# Mutating an antibody Fv against ribosomal protein uL29

A lysine stands out from a loop in the largely helical binding site on large ribosomal subunit protein uL29 of Trichormus variabilis. In the starting antibody Fv, tyrosines and aspartates of the heavy chain surrounded it.

Target sequence: MPLPKISEARELSDERLVEEITAVKKQLFQLRLQKATRQLDKPHQFRHARHRLAQLLTVEGERKRAAATQSPQE

Starting Fv: VH: QVQLVQSGAELKKPGASVKLSCKASGYTYTYSSFSWVKQATGQGLEWIGEIYLYDGDTYYNEKFKGRATLTADKSTSTAYMELRSLRSEDSAVYFCARRYPGLPFDIWGTGTTVTVSS VL: DIQMTQSPSSLSASVGDRVTITCKASDHIYGSLAWYQQKPGQAPRLLISGASSLKTGVPSRFSGSGTGKDYTLTISSLQPEDFATYYCQQYLSNPRTFGGGTKVEIK

A model of the two together, with the target as the first chain:
């Protein structure tokens, strides 16, 4: 199963990025629970979700840094 | 932002087959699954099965195994359900619904009414 | 398979009432419980995931609670638009299973 591409995360609006980060965090919690209860049918989904979260957080960090350099308010 | 557009109402005779479609518009995440849910008139919701868009893998409710077939076209983000050997008790609204792995259904189609009459 | 038993099957209430709907799982589902609202002629709408987490855009008068096998949906002050059928659903394991529904009607 191919890993998700960071380019998909970069296409998200700021609002959608926040929503996706929240959704993937909930997804990871549920996948851990399914693994712990032996209900997880597709173990690679956990690894895939971790990679996607890392990518979303990377894009979030890039945008925060870009905003800080373009609009210093102090 | 994402909509699930379902195919139109179907009128069928007992013993026939029907193939329903569900297209995700504005949909960009290929690792979601599509499920099909039956609701007969005045009845509750019953999960039929699901298909993962990225690999075509399927899971079926035992009640529908052997009669329902789920397929998908990743290039068009369209899921299909074929229901064979229709009976009058198959008359229902059939919803498609989307979820991320591990999460509940966050987006639902508007449903397709299937009527099976002798 | 995990069966979901929902009660009551129907109730009559007035605008402003506090409404509580219960859902019992036949086995522990560890909070893997969603609540949906369905109005006549419409698709279900997700209200709550994880037993207690409201979906964005859902009014704060809706709340969910519970652990293990026993879960509740509460509407703190019923509004005219809340007259609908409510379903619980477990999503811990396949097959995904729904409660039988609770129809909330005008008194």
């Amino acid at each position: 199963m191919p890993l998700p591409k960071i380019s998909e995360a970069r296409e998200l609006s700021d609002e959608r990025l926040v929503e996706e980060i929240t959704a993937v965090k909930k997804q990871l919690f549920q996948l851990r629970l399914q693994k712990a209860t032996r209900q997880l049918d597709k173990p690679h989904q956990f690894r895939h979700a971790r990679h996607r979260l890392a990518q979303l957080l990377t894009v979030e960090g890039e945008r925060k840094r870009a905003a800080a350099t373009q609009s210093p308010q102090e | 932002q994402v909509q699930l557009v379902q195919s139109g109402a179907e009128l069928k005779k007992p013993g026939a087959s029907v193939k329903l479609s569900c297209k995700a518009s504005g949909y960009t995440y290929t690792y979601s699954s599509f499920s099909w849910v039956k609701q007969a008139t005045g009845q509750g919701l019953e999960w039929i099965g699901e298909i993962y868009l990225y690999d075509g893998d399927t899971y079926y409710n035992e009640k529908f195994k052997g009669r329902a077939t789920l397929t998908a076209d990743k290039s068009t983000s369209t899921a299909y359900m074929e229901l064979r050997s229709l009976r009058s008790e198959d008359s229902a609204v059939y919803f498609c619904a989307r979820r991320y792995p591990g999460l509940p259904f966050d987006i639902w189609g508007t449903g397709t009414t299937v009527t099976v009459s002798s | 398979d995990i069966q979901m038993t929902q009660s009551p099957s129907s109730l009559s209430a007035s605008v402003g009432d506090r409404v509580t709907i219960t859902c019992k799982a036949s086995d522990h589902i560890y909070g893997s419980l969603a609540w949906y609202q369905q109005k006549p002629g419409q698709a279900p709408r997700l209200l709550i995931s994880g037993a207690s987490s409201l979906k964005t855009g859902v009014p704060s008068r809706f709340s969910g609670s519970g652990t293990g096998k026993d879960y509740t949906l509460t509407i703190s002050s019923l509004q005219p638009e809340d007259f609908a059928t409510y379903y619980c659903q477990q999503y811990l394991s396949n097959p995904r299973t729904f409660g039988g529904g609770t129809k909330v009607e005008i008194k």

All structures and outcomes here were predicted by computer, and none was measured. Numbering runs sequentially along each chain. Antibody residues are marked heavy or light, and all others belong to the target. Each mutant was made from, and compared with, the incumbent, the best design up to that point.

## 1. Heavy G102F with light S32I/S93R

Heavy G102F with light S32I/S93R decreased predicted affinity. Heavy G102 had grazed Q30, L31 and Q34, light S32 had hydrogen-bonded to Q30, and light S93 had rested on Q39. A phenyl ring may not fit where glycine sat, but the mutant had no reliable pose, and no mutation could be singled out.

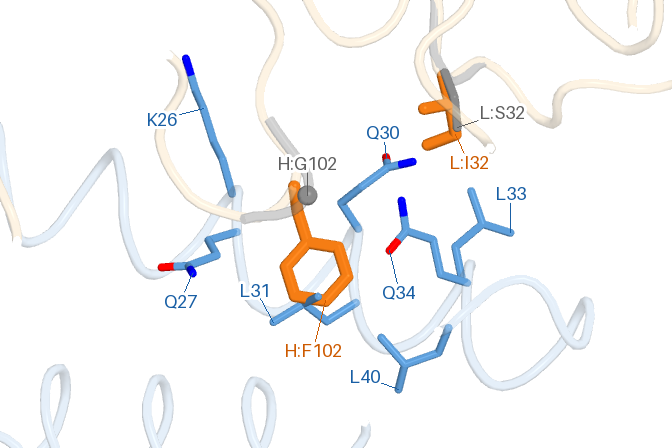
Heavy G102F and light S32I, overlaid on the earlier pose near Q30, L31 and Q34, with old side chains gray, new ones orange and target residues blue. Each close-up shows one of several predicted models, with close polar atoms joined by dashes; the discussion ignores those that don't recur across predictions.

## 2. Heavy L103Y

With heavy L103Y, the modelled interaction got weaker. The leucine, in CDR-H3, had lain against K26 and Q27. Tyrosine could not be placed with confidence, and its longer, rigid side chain may suit this helix surface poorly.

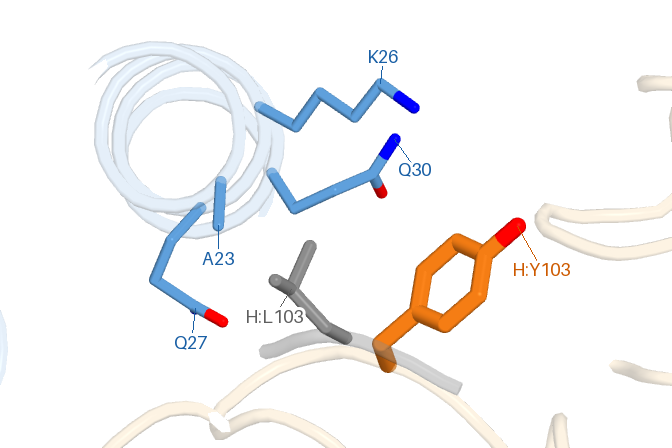
Heavy L103Y beside A23, K26, Q27 and Q30.

## 3. Heavy Y54D with light Y30F/S49R

Computed binding went down for heavy Y54D with light Y30F/S49R. Heavy Y54 had touched M1 and hydrogen-bonded to H44, while light Y30 had covered L33 and T37. The mutant's pose was uncertain. Losing the heavy-chain ring could have been costly, as could putting arginine at light 49, near the positive K26.

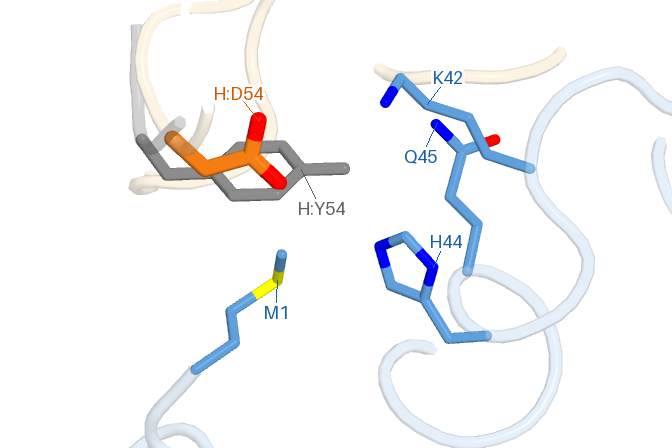
Heavy Y54D with M1, K42, H44 and Q45.

## 4. Heavy L103H with light S49F/Y91T

Heavy L103H with light S49F/Y91T weakened the modelled interaction. The mutations replaced the leucine on K26 and Q27, enlarged a framework serine at the edge of K26, and removed a ring from Q30. No dependable pose emerged, although a second loss with a ring at heavy 103 was consistent with a preference for leucine.

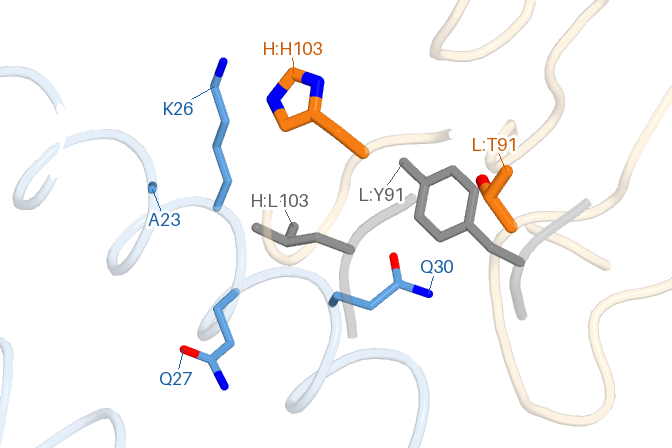
Heavy L103H and light Y91T near K26, Q27 and Q30.

## 5. Heavy R99G with light L92F/S93R

Predicted affinity increased with heavy R99G and light L92F/S93R. In CDR-L3, phenylalanine kept the leucine's contacts with L33 and Q39 and its backbone hydrogen bond to Q34, and also reached T37. A broad ring plausibly covers this partly nonpolar patch better. Light R93 lay against Q39 as serine had, and heavy 99 had no lasting target contact in either form.

The pose shifted, with heavy T30 gaining a hydrogen bond to E8 and heavy Y31 leaving M1 and H48. The gain could not be divided among the mutations, and all three entered the incumbent.

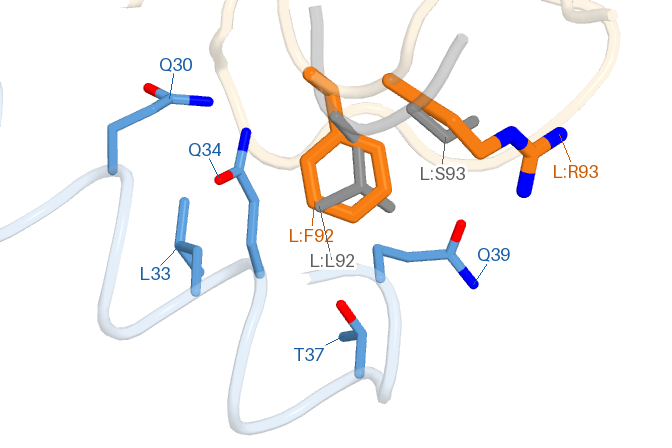
Light L92F/S93R against L33, Q34, T37 and Q39.

## 6. Heavy Y59Q

Heavy Y59Q left computed binding about level. Glutamine stayed against K42 and added a hydrogen bond to D41, while heavy T30 lost its bond to E8. An aromatic ring thus seemed dispensable at this CDR-H2 position, but the incumbent kept its tyrosine.

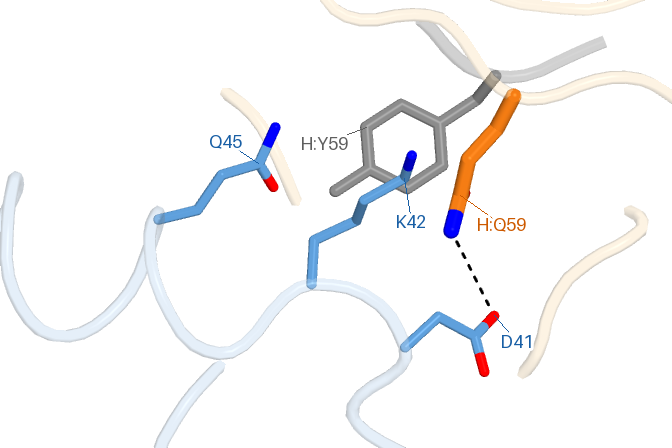
Heavy Y59Q beside D41, K42 and Q45.

## 7. Heavy P104A

The modelled interaction got stronger with heavy P104A. Neither residue made lasting contact with the target, so the effect was presumably indirect, perhaps through freeing the CDR-H3 backbone from proline's ring. Elsewhere, heavy Y54 gained contact with L3 and R52 and a hydrogen bond to H51, while heavy Y29 left R52. This mutant became the incumbent.

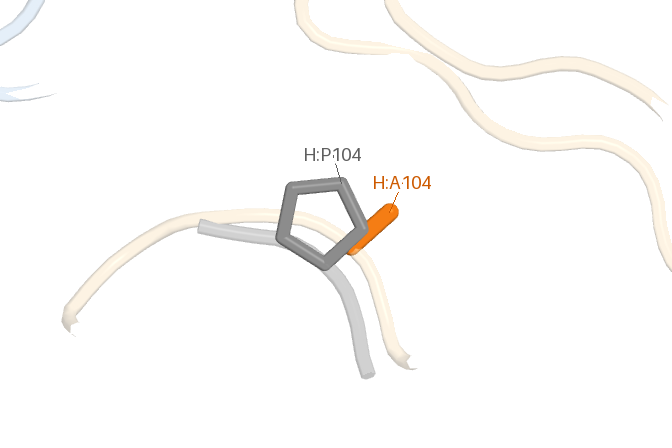
Heavy P104A, with no target residue near enough to be drawn.

## 8. Heavy T30R/D55Y/R98D

Heavy T30R/D55Y/R98D sent computed binding sharply down. Two changes looked favorable in isolation: heavy R30 formed a salt bridge with E8, and heavy D98 removed a positive charge near R16. Heavy Y55, however, lay on M1 and H48 without the aspartate's hydrogen bonds to Q45 and H48. That loss was a plausible cause, though it was not tested separately.

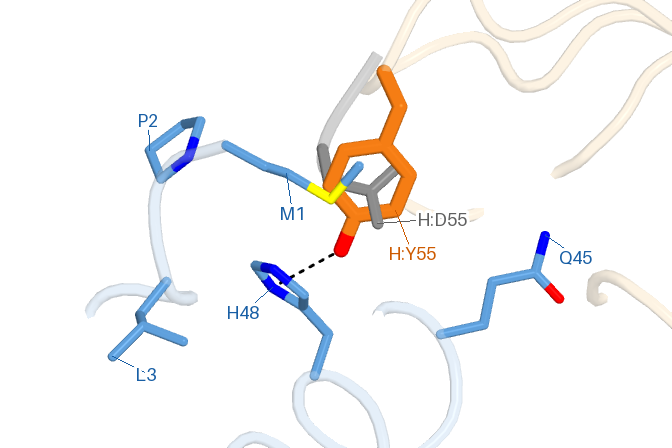
Heavy D55Y among M1, Q45 and H48.

## 9. Light Y91D

Predicted affinity decreased greatly with light Y91D. The backbone hydrogen bond to Q30 survived, so the local contact did not explain the result. The tyrosine may have supported the neighboring loops in a way that a small, charged residue could not. Consistent with a wider disturbance, heavy Y31 lost its hold on V24 and Q27.

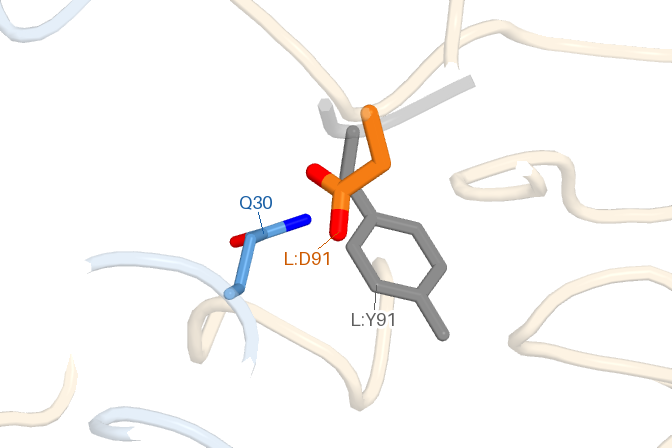
Light Y91D next to Q30.

## 10. Light R93L

Light R93L made the modelled interaction much weaker. In the incumbent, arginine both lay against Q39 and hydrogen-bonded to it. Leucine kept the contact but had no side-chain donor, suggesting that this loop glutamine favors a polar partner. Distant contacts also changed, including those of heavy Y54 with L3 and H51.

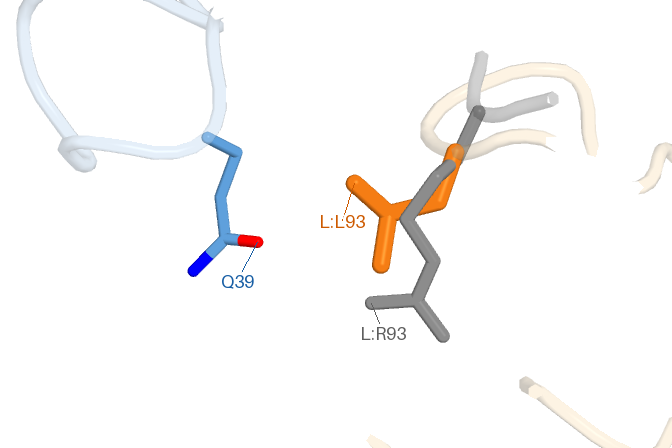
Light R93L next to Q39.

## 11. Heavy D57F

Computed binding went down steeply with heavy D57F. The aspartate had formed a salt bridge with K42 and hydrogen bonds to H44 and Q45. Phenylalanine merely leaned on K42, and the pose shifted. Nonpolar contact apparently could not replace a carboxylate among these polar side chains.

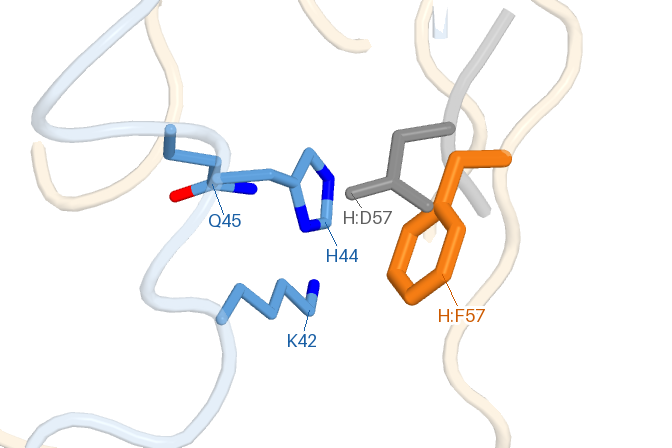
Heavy D57F facing K42, H44 and Q45.

## 12. Heavy Y54W/D57T/Y59F

A large decrease in predicted affinity followed heavy Y54W/D57T/Y59F. Heavy Y54 had nestled among L3, P4, H48 and R52 and bonded to H51, whereas tryptophan only brushed M1 and H48 in a shifted pose. Heavy T57 and F59 both touched K42, but the aspartate's salt bridge and hydrogen bonds were gone. The changes at heavy 54 and 57 were each plausible causes.

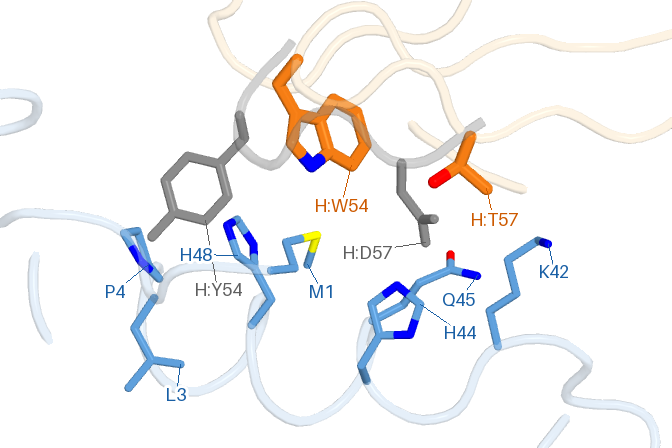
Heavy Y54W/D57T near P4, K42, H44, Q45 and H48.

## 13. Heavy D57N

With heavy D57N, the modelled interaction became far weaker. Asparagine is nearly the same size as aspartate and can form hydrogen bonds, yet it only grazed H44, and the pose moved. Since phenylalanine, threonine and asparagine are all neutral, the simplest inference was that this position needed its negative charge.

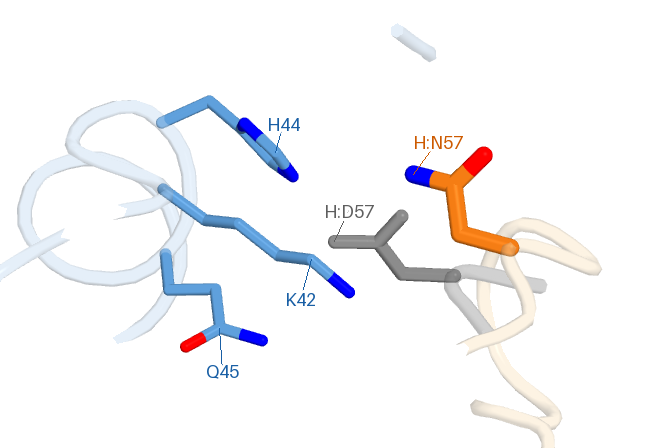
Heavy D57N facing K42, H44 and Q45.

## 14. Heavy Y54W/Y100H/P101Q

Heavy Y54W/Y100H/P101Q greatly decreased predicted affinity. Besides replacing heavy Y54, it removed heavy Y100, which had stretched over E19, E20 and A23 and hydrogen-bonded to R16 and E19. Heavy P101 had only skimmed Q27. Histidine may be too short to span the tyrosine's site, but with three mutations and no trustworthy pose, the cause stayed open.

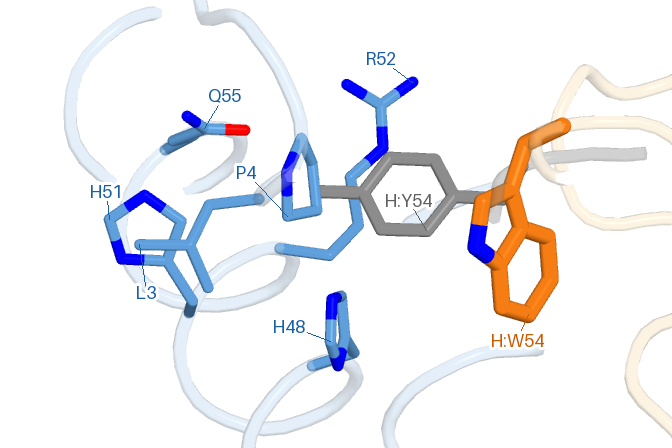
Heavy Y54W near L3, P4, H48, H51 and R52.

## 15. Heavy Y31K

For heavy Y31K, computed binding went far down. This CDR-H1 tyrosine had lain against V24 and R52 and hydrogen-bonded to Q27. The mutant could not be positioned reliably, but lysine would lose the flat contact surface and bring a positive charge toward R52, either of which could account for the drop.

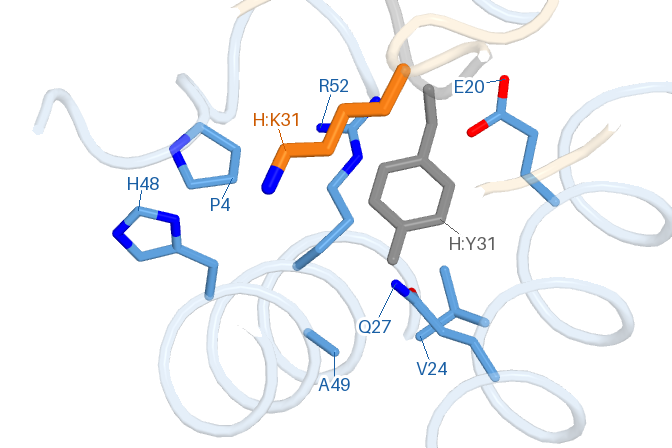
Heavy Y31K among V24, Q27 and R52.

## 16. Heavy Y31K/D55E/L103F

The modelled interaction was much weaker with heavy Y31K/D55E/L103F, and the pose was again uncertain. Glutamate lengthened the side chain that had bonded to Q45 and H48, and phenylalanine replaced the leucine on A23 and K26. Because heavy Y31K had caused a large loss alone, little could be inferred about the other two mutations.

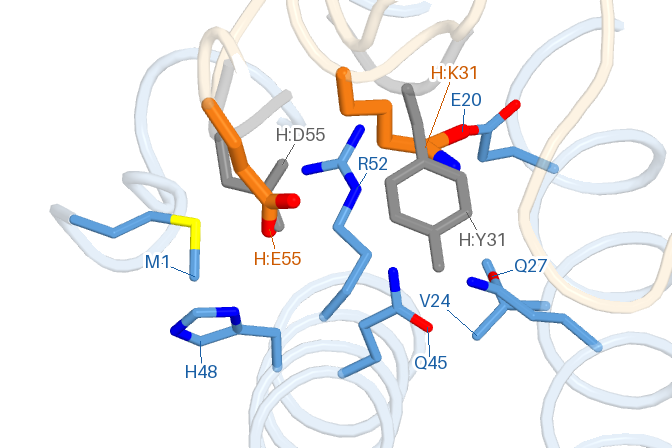
Heavy Y31K/D55E near V24, Q27, Q45, H48 and R52.

## 17. Heavy F105P with light S32L

Heavy F105P with light S32L increased predicted affinity. Leucine traded the serine's hydrogen bond to Q30 for packing against it, perhaps exploiting the glutamine's nonpolar stem. Heavy 105 had no lasting target contact before or after, but proline may have reshaped CDR-H3. Heavy Y29 gained contact with L12 and light F92 with T37, while heavy Y54 let go of H51 and R52. Neither mutation was tested alone, and both were kept.

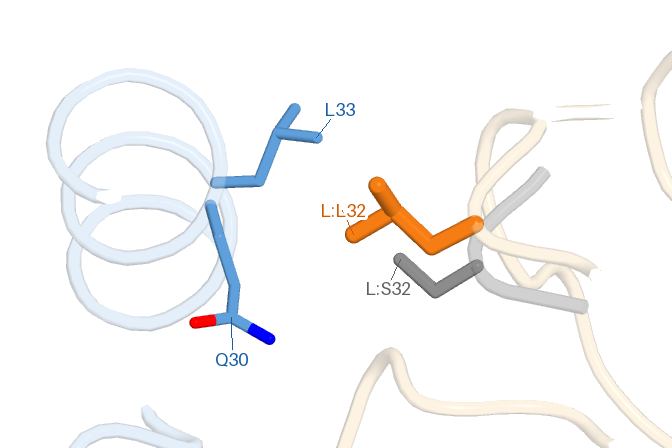
Light S32L beside Q30 and L33.

## The resulting design

Mutant 17 was the best overall, carrying heavy R99G/P104A/F105P and light S32L/L92F/S93R. Its predicted affinity was far above that of the starting Fv, and its interface was modelled with moderate confidence.

Final Fv: VH: QVQLVQSGAELKKPGASVKLSCKASGYTYTYSSFSWVKQATGQGLEWIGEIYLYDGDTYYNEKFKGRATLTADKSTSTAYMELRSLRSEDSAVYFCARGYPGLAPDIWGTGTTVTVSS VL: DIQMTQSPSSLSASVGDRVTITCKASDHIYGLLAWYQQKPGQAPRLLISGASSLKTGVPSRFSGSGTGKDYTLTISSLQPEDFATYYCQQYFRNPRTFGGGTKVEIK

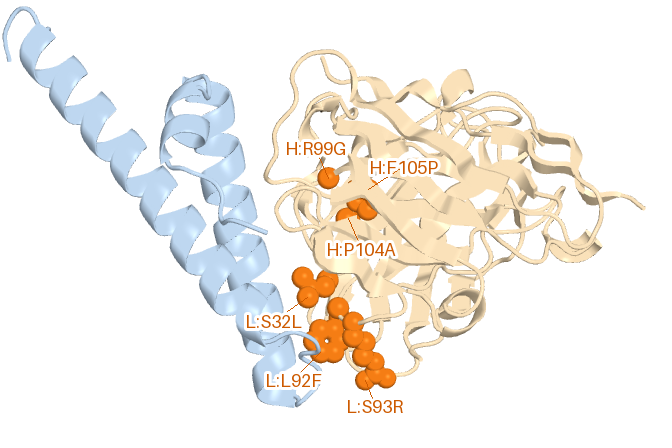
The final complex, with the target pale blue, the Fv pale orange and side chains that differ from the start as orange spheres.

## What the target wants from a binder

Around K42, H44 and Q45, the predictions favored aspartate at heavy 57. Its charge appeared important, although in the final model it lay against K42 and hydrogen-bonded to H44 and Q45 without a salt bridge. Heavy D55 supplied further bonds to Q45 and H48, and heavy 59 accepted tyrosine or glutamine.

Single mutations supported keeping tyrosine at heavy 31, against V24, Q27 and R52, and at light 91, beside Q30. They also favored leucine over tyrosine at heavy 103, by K26, and arginine over leucine at light 93, on Q39. The evidence for heavy Y54 and Y100, and for nonpolar light L32 and F92 along the helix from Q30 to T37, came only from combined mutations. Away from the target, alanine was preferred to proline at heavy 104.

The predictions argued against neutralizing heavy 57, replacing heavy Y31 or light Y91 with a charged residue, putting a ring at heavy 103, and removing the polar group at light 93.